# Nanobody design against a DUF1064 domain-containing protein

The target is a DUF1064 domain-containing protein from Limnoglobus roseus.

Target sequence: MPRSRASWGRKGKYNNTRTCVDGIWFDSKLEAARWQELLLLQKAGEITDLRRQVPYRLDVNGFLICRLIVDFTYLDSATGKLVTEDTKGVLTPECAIKLKLMRAIHGIDVQLVRKK

Starting nanobody, numbered sequentially along the chain: DVQLVESGGGLVQPGGSLRLSCAASGRTISNYAMGWFRQAPGKAREFVVAIDAGDFTADAVSLEGRFTISRDNAKNTVYLQINSLRPEDTAVYYCASGRSGSAADWQDESRYDYWGQGTLVTVSS

All structures and effects described here are computed predictions rather than measurements.

## 1. F56V/S110Y

Binder F56, in CDR2, packs against target L30, A33, R34, E37, V113 and K115, while S110, in CDR3, only grazes target T79. The variant is predicted to perform far worse than the parent, the starting design. No reliable complex emerges. Valine probably cannot fill the ring's space between the target's helix and strand, though S110Y may contribute.

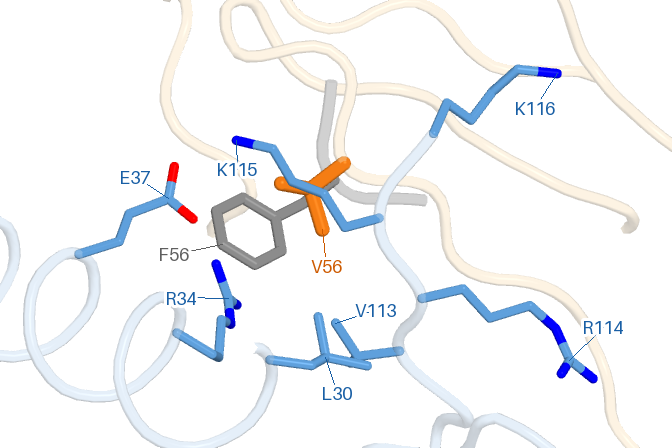
F56V overlaid on the parent's pose near target L30, R34, E37 and V113, with the old side chain gray, the new one orange and target residues blue. Only one of the repeated predictions is pictured each time, with dashes for its possible hydrogen bonds; the text follows the consensus of the predictions, so the two can differ.

## 2. F56R/D59T

F56 changes alongside CDR2 residue D59, which pairs its backbone with target L112 and forms a salt bridge with target R114. In the model, these mutations severely impair binding. The placement is uncertain, but arginine would bring positive charge near target R34 and K115, and threonine cannot keep the salt bridge.

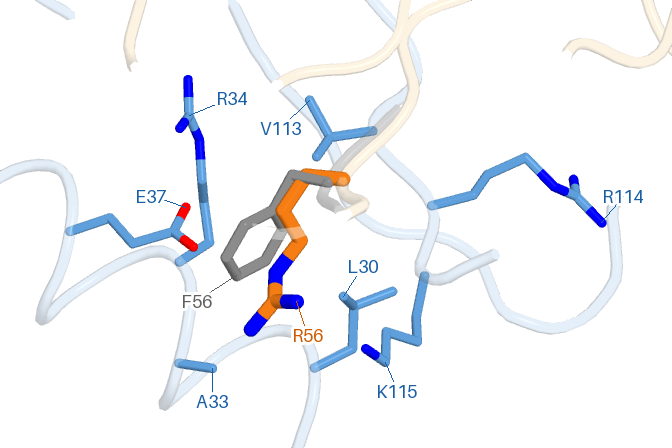
F56R among target L30, A33, R34, E37, V113 and K115.

## 3. A103W/W106D

In CDR3, A103 makes a backbone hydrogen bond to target R34, and W106 rests against target R34 and V113. With both mutations introduced, binding is expected to weaken greatly. No dependable pose results. Aspartate gives up aromatic packing, and tryptophan may crowd position 103.

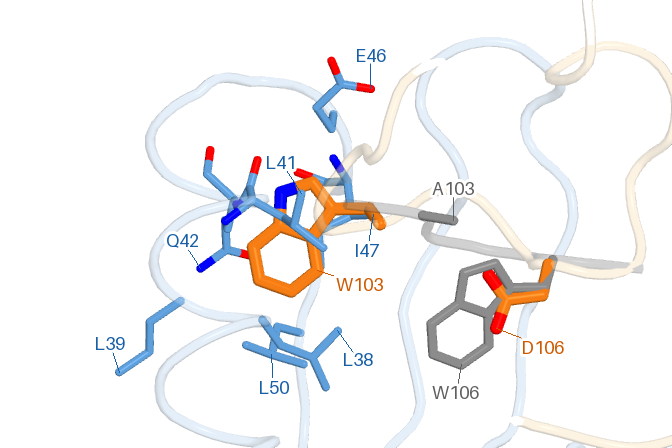
A103W/W106D overlaid on the parent's pose, with target L38, L41, Q42 and I47.

## 4. G54E/F56Y

CDR2 residue G54 hydrogen-bonds through its backbone to target K115, close to F56 and its broad contact patch. The predicted result is far worse than the parent. The model cannot settle on a complex. The added hydroxyl may not fit, or glutamate may be repelled by target E37.

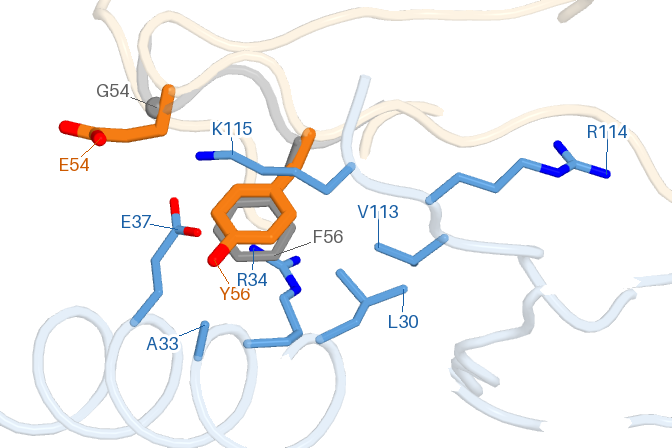
G54E/F56Y near target R34, E37, V113 and K115.

## 5. D55Y/F56G

D55, in CDR2, pairs its backbone with target K116, and F56 supplies the neighboring packing. Applied to the parent, these mutations strongly disfavor predicted binding. No convincing pose remains. Losing the entire ring is a likely cause, although D55Y is not tested alone.

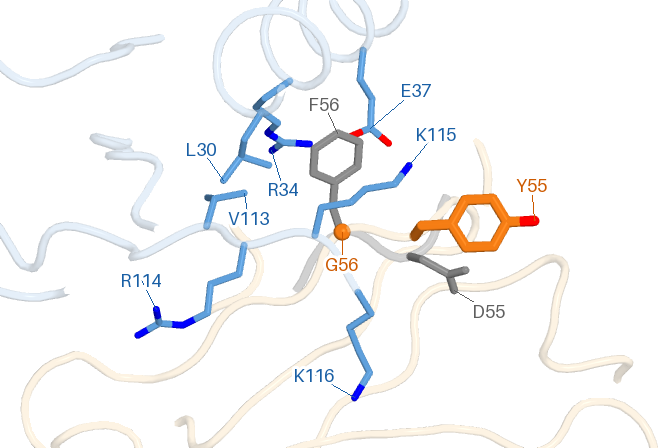
D55Y/F56G overlaid on the parent's pose near target R34, V113, K115 and K116.

## 6. D55N/T57D

D55 and T57 form backbone hydrogen bonds with target K116 and R114, respectively, and T57 also packs against K116. The variant is modeled as far worse than the parent. Its position on the target is unresolved. Aspartate might seem suited to these basic residues, but it pairs poorly in strands and offers their long side chains little nonpolar surface.

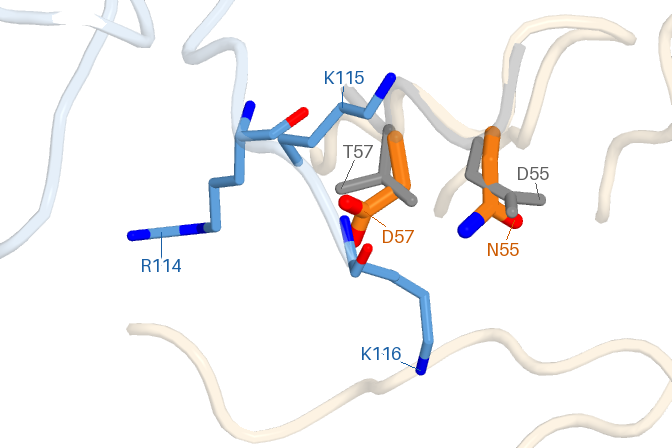
D55N/T57D overlaid on the parent's pose beside target R114, K115 and K116.

## 7. D59A/S110G

D59 holds the salt bridge to target R114, whereas S110 has only marginal contact with target T79. Modeling suggests that this pair greatly impairs binding. There is no trustworthy pose. Loss of the salt bridge, shared with variant 2, is the simplest explanation, though glycine could also loosen CDR3.

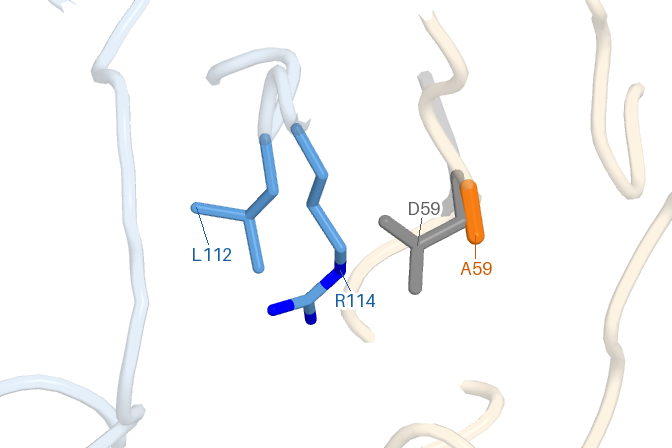
D59A overlaid on the parent's pose beside target L112 and R114.

## 8. T57L/S102A

T57 lies along target R114 and K116, while CDR3 residue S102 hydrogen-bonds to target E37 and touches L41. With these mutations, binding is predicted to improve, and the variant becomes the parent.

L57 keeps the backbone pairing and packs against target R114, K115 and K116. A102 gives up the hydrogen bond but packs against target E37 and L41. Binder W106 gains hydrogen bonds to target E85 and Q111, and binder R111 gains one to the target E46 backbone. Leucine plausibly covers the nonpolar stems of the basic side chains better, although either mutation could be responsible.

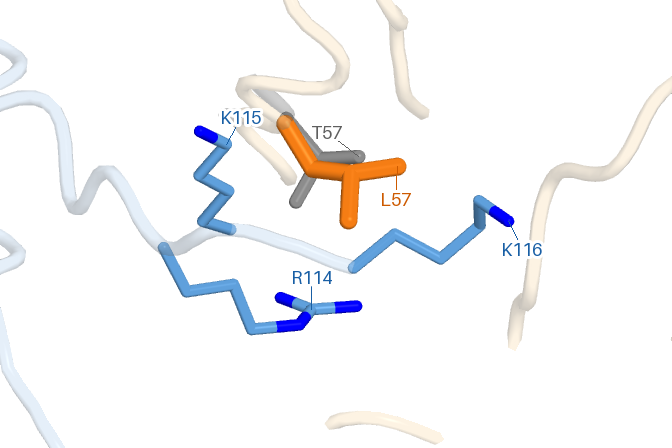
T57L beside target R114, K115 and K116.

## 9. F56L/D108I

F56 retains its broad patch, and CDR3 residue D108 forms a salt bridge with target K81 while lying near the like-charged D76. The prediction is far worse than the parent. No credible complex forms. Leucine may be a poor substitute for a flat ring, but the salt bridge is removed too.

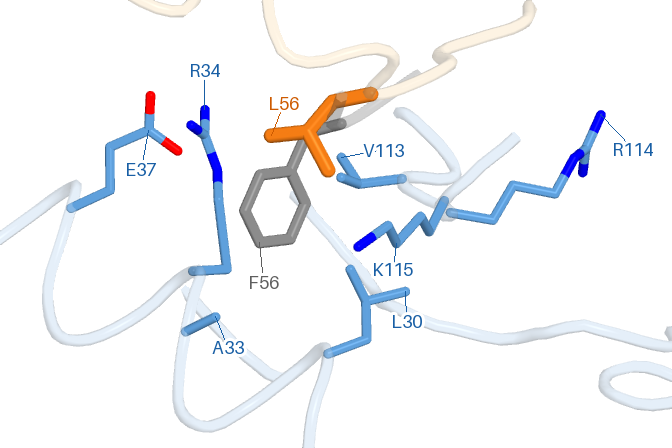
F56L among target L30, A33, R34, E37, V113 and K115.

## 10. I51H/S110F

CDR2 residue I51 barely reaches target K116, and S110 just brushes target T79. These mutations disfavor binding in the model. H51 and F110 now pack against those residues and binder A104 gains backbone hydrogen bonds. However, A102 loses its packing on target E37 and L41, and D105 its bond to target Y74. Bulk at the periphery may shift CDR3 unfavorably.

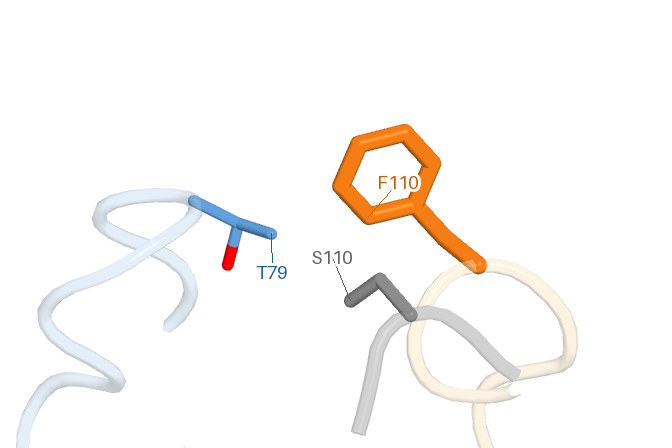
S110F beside target T79.

## 11. A103Y/R111Y

A103 bonds through its backbone to target R34. CDR3 residue R111 forms salt bridges with target E46 and D76 and a hydrogen bond to the E46 backbone. The variant is predicted to perform worse than the parent. Y103 keeps the backbone bond, but Y111 makes only a hydrogen bond to target D76. A neutral ring probably suits this acidic pair less well than arginine, though A103Y may share the cost.

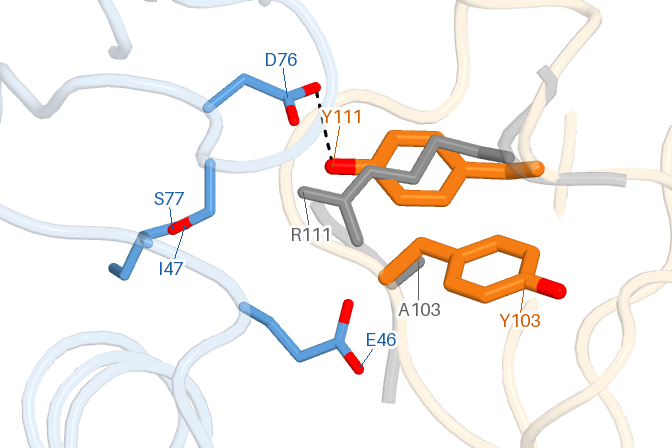
A103Y/R111Y with target E46, I47, D76 and S77.

## 12. G54S/Q107R

In the parent, G54 lightly touches target E37 and K115, and CDR3 residue Q107 packs against target Q111. The modeled pair enhances binding, and both mutations are carried forward.

S54 remains marginal. R107 packs against target D109 and Q111 and hydrogen-bonds to both, reaching D109 at its backbone. Binder A104 also gains backbone bonds to target Y74 and Q111, while D105 loses its bonds to them. Arginine's reach and multiple donors offer a plausible explanation, although its effect is not isolated.

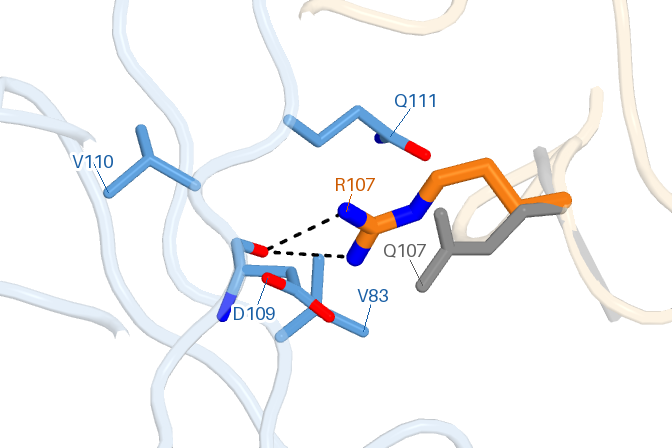
Q107R near target V83, D109, V110 and Q111.

## 13. A103G/A104V

A103 now skims target R34 and L41, while A104 packs against target Y74 and makes backbone bonds to Y74 and Q111. With these mutations, binding is expected to stay about the same, so the parent is kept. G103 bonds to target R34, and V104 keeps its backbone bonds while packing against target I47 and D76. Small losses elsewhere in CDR3 may offset these contacts.

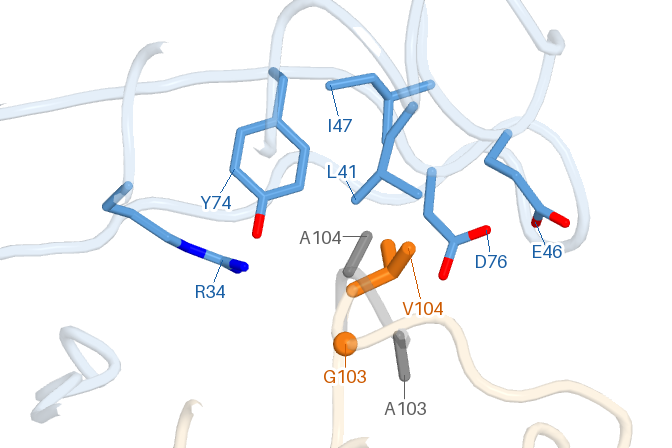
A103G/A104V near target R34, I47, Y74 and D76.

## 14. L57D/D105E

L57 packs along target R114 and K116. CDR3 residue D105 touches target D76 and V83 and makes a backbone bond to D76. The computed result is far worse than the parent. No reliable pose is found. As in variant 6, aspartate may disrupt strand pairing at 57, while the longer glutamate could worsen repulsion from target D76.

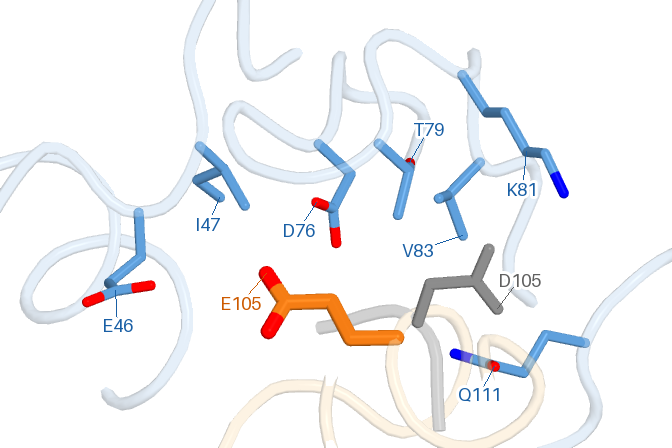
D105E overlaid on the parent's pose near target D76, K81, V83 and Q111.

## 15. L57G/R107S

L57 covers target R114 and K116, and R107 engages target D109 and Q111. Applied to the parent, the pair disfavors predicted binding. G57 keeps only the backbone pairing, and S107 only a hydrogen bond to target Q111. Both lose their packing, which suggests that side-chain reach matters at one or both positions.

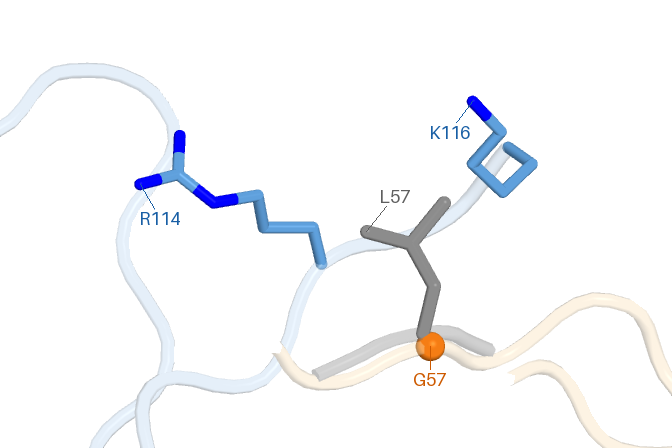
L57G beside target R114 and K116.

## 16. A33L/W106Y

Binder A33, in CDR1, has no persistent target contact. W106 packs against target V113 and makes a backbone bond to target Q111. The variant is predicted to outperform the parent and replaces it.

Y106 keeps the backbone bond, packs against target R34 and Q111, and hydrogen-bonds to R34. Binder A104 also gains a bond to target R34, while D108 loses its salt bridge to target K81. Tyrosine probably suits this site by combining a ring with a polar tip. Binder L33 still makes no steady contact, but could act indirectly.

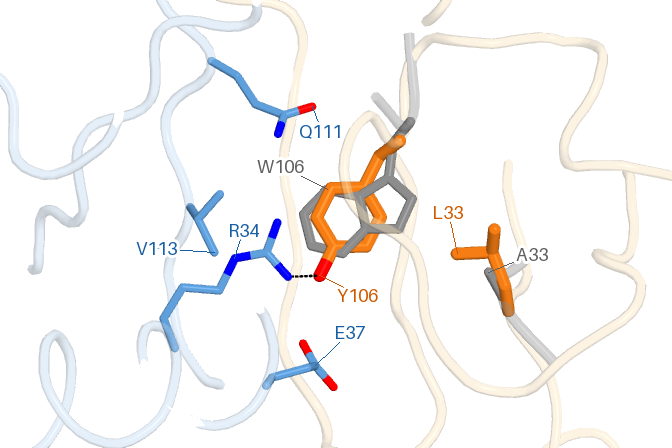
A33L/W106Y with target R34, E37, Q111 and V113.

## 17. A103K/D105N

A103 makes its backbone bond to target R34, and D105 packs against target V83 near the like-charged D76. In the model, these mutations impair binding, and the parent stays.

K103 gains a salt bridge with target E37 and packs against L41, while N105 hydrogen-bonds to target D76 and Y74. These favorable-looking contacts do not explain the decline. The loss of binder A104's backbone bonds to target R34 and Y74 may contribute.

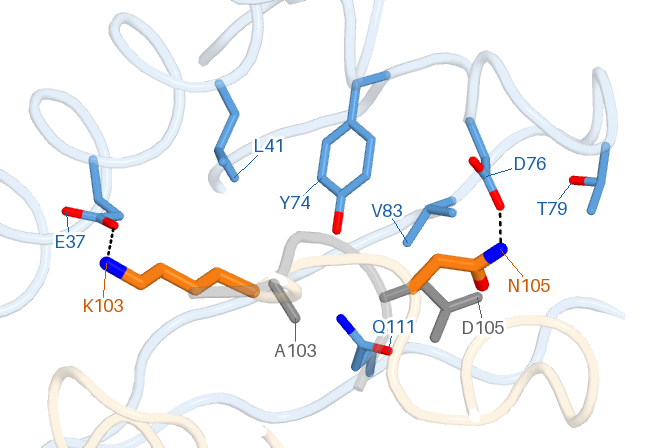
A103K/D105N near target E37, L41, Y74 and D76.

## Final design and what the target favors

The best design is variant 16, carrying A33L/G54S/T57L/S102A/W106Y/Q107R. It is predicted to bind far better than the starting nanobody, with a confidently modeled interface.

Final sequence: DVQLVESGGGLVQPGGSLRLSCAASGRTISNYLMGWFRQAPGKAREFVVAIDASDFLADAVSLEGRFTISRDNAKNTVYLQINSLRPEDTAVYYCASGRSGAAADYRDESRYDYWGQGTLVTVSS

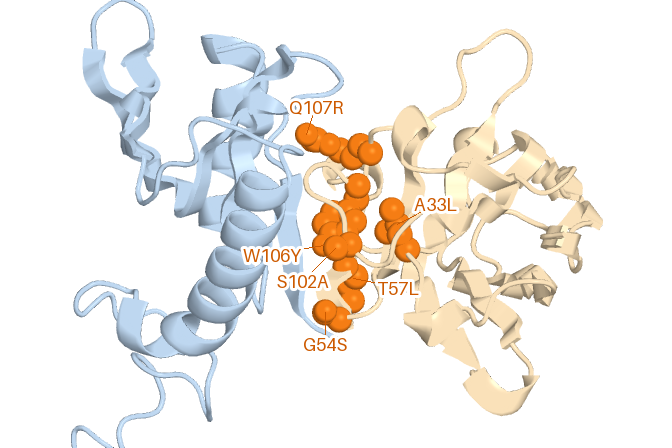
The final complex, with the target pale blue, the binder pale orange and side chains that differ from the start as orange spheres.

Because every variant carries two mutations, single-position preferences are inferences. The predictions favor a CDR2 that pairs with the target's terminal strand, with phenylalanine at 56 between helix and strand, leucine at 57 along target R114 and K116, and aspartate at 59 opposite R114. Framework V61 adds nonpolar contact with target L99 and L112.

In CDR3, they favor small residues at 102 to 104, with backbone bonds to target R34, Y74 and Q111. They also favor tyrosine at 106 against target R34, arginine at 107 reaching target D109 and Q111, and arginine at 111 facing target E46 and D76.

The predictions argue against replacing F56 or D59, placing aspartate at 57 or 106, using glycine at 57, or adding bulk at 103 or 110. Extra contacts, even a new salt bridge, do not by themselves improve predicted binding.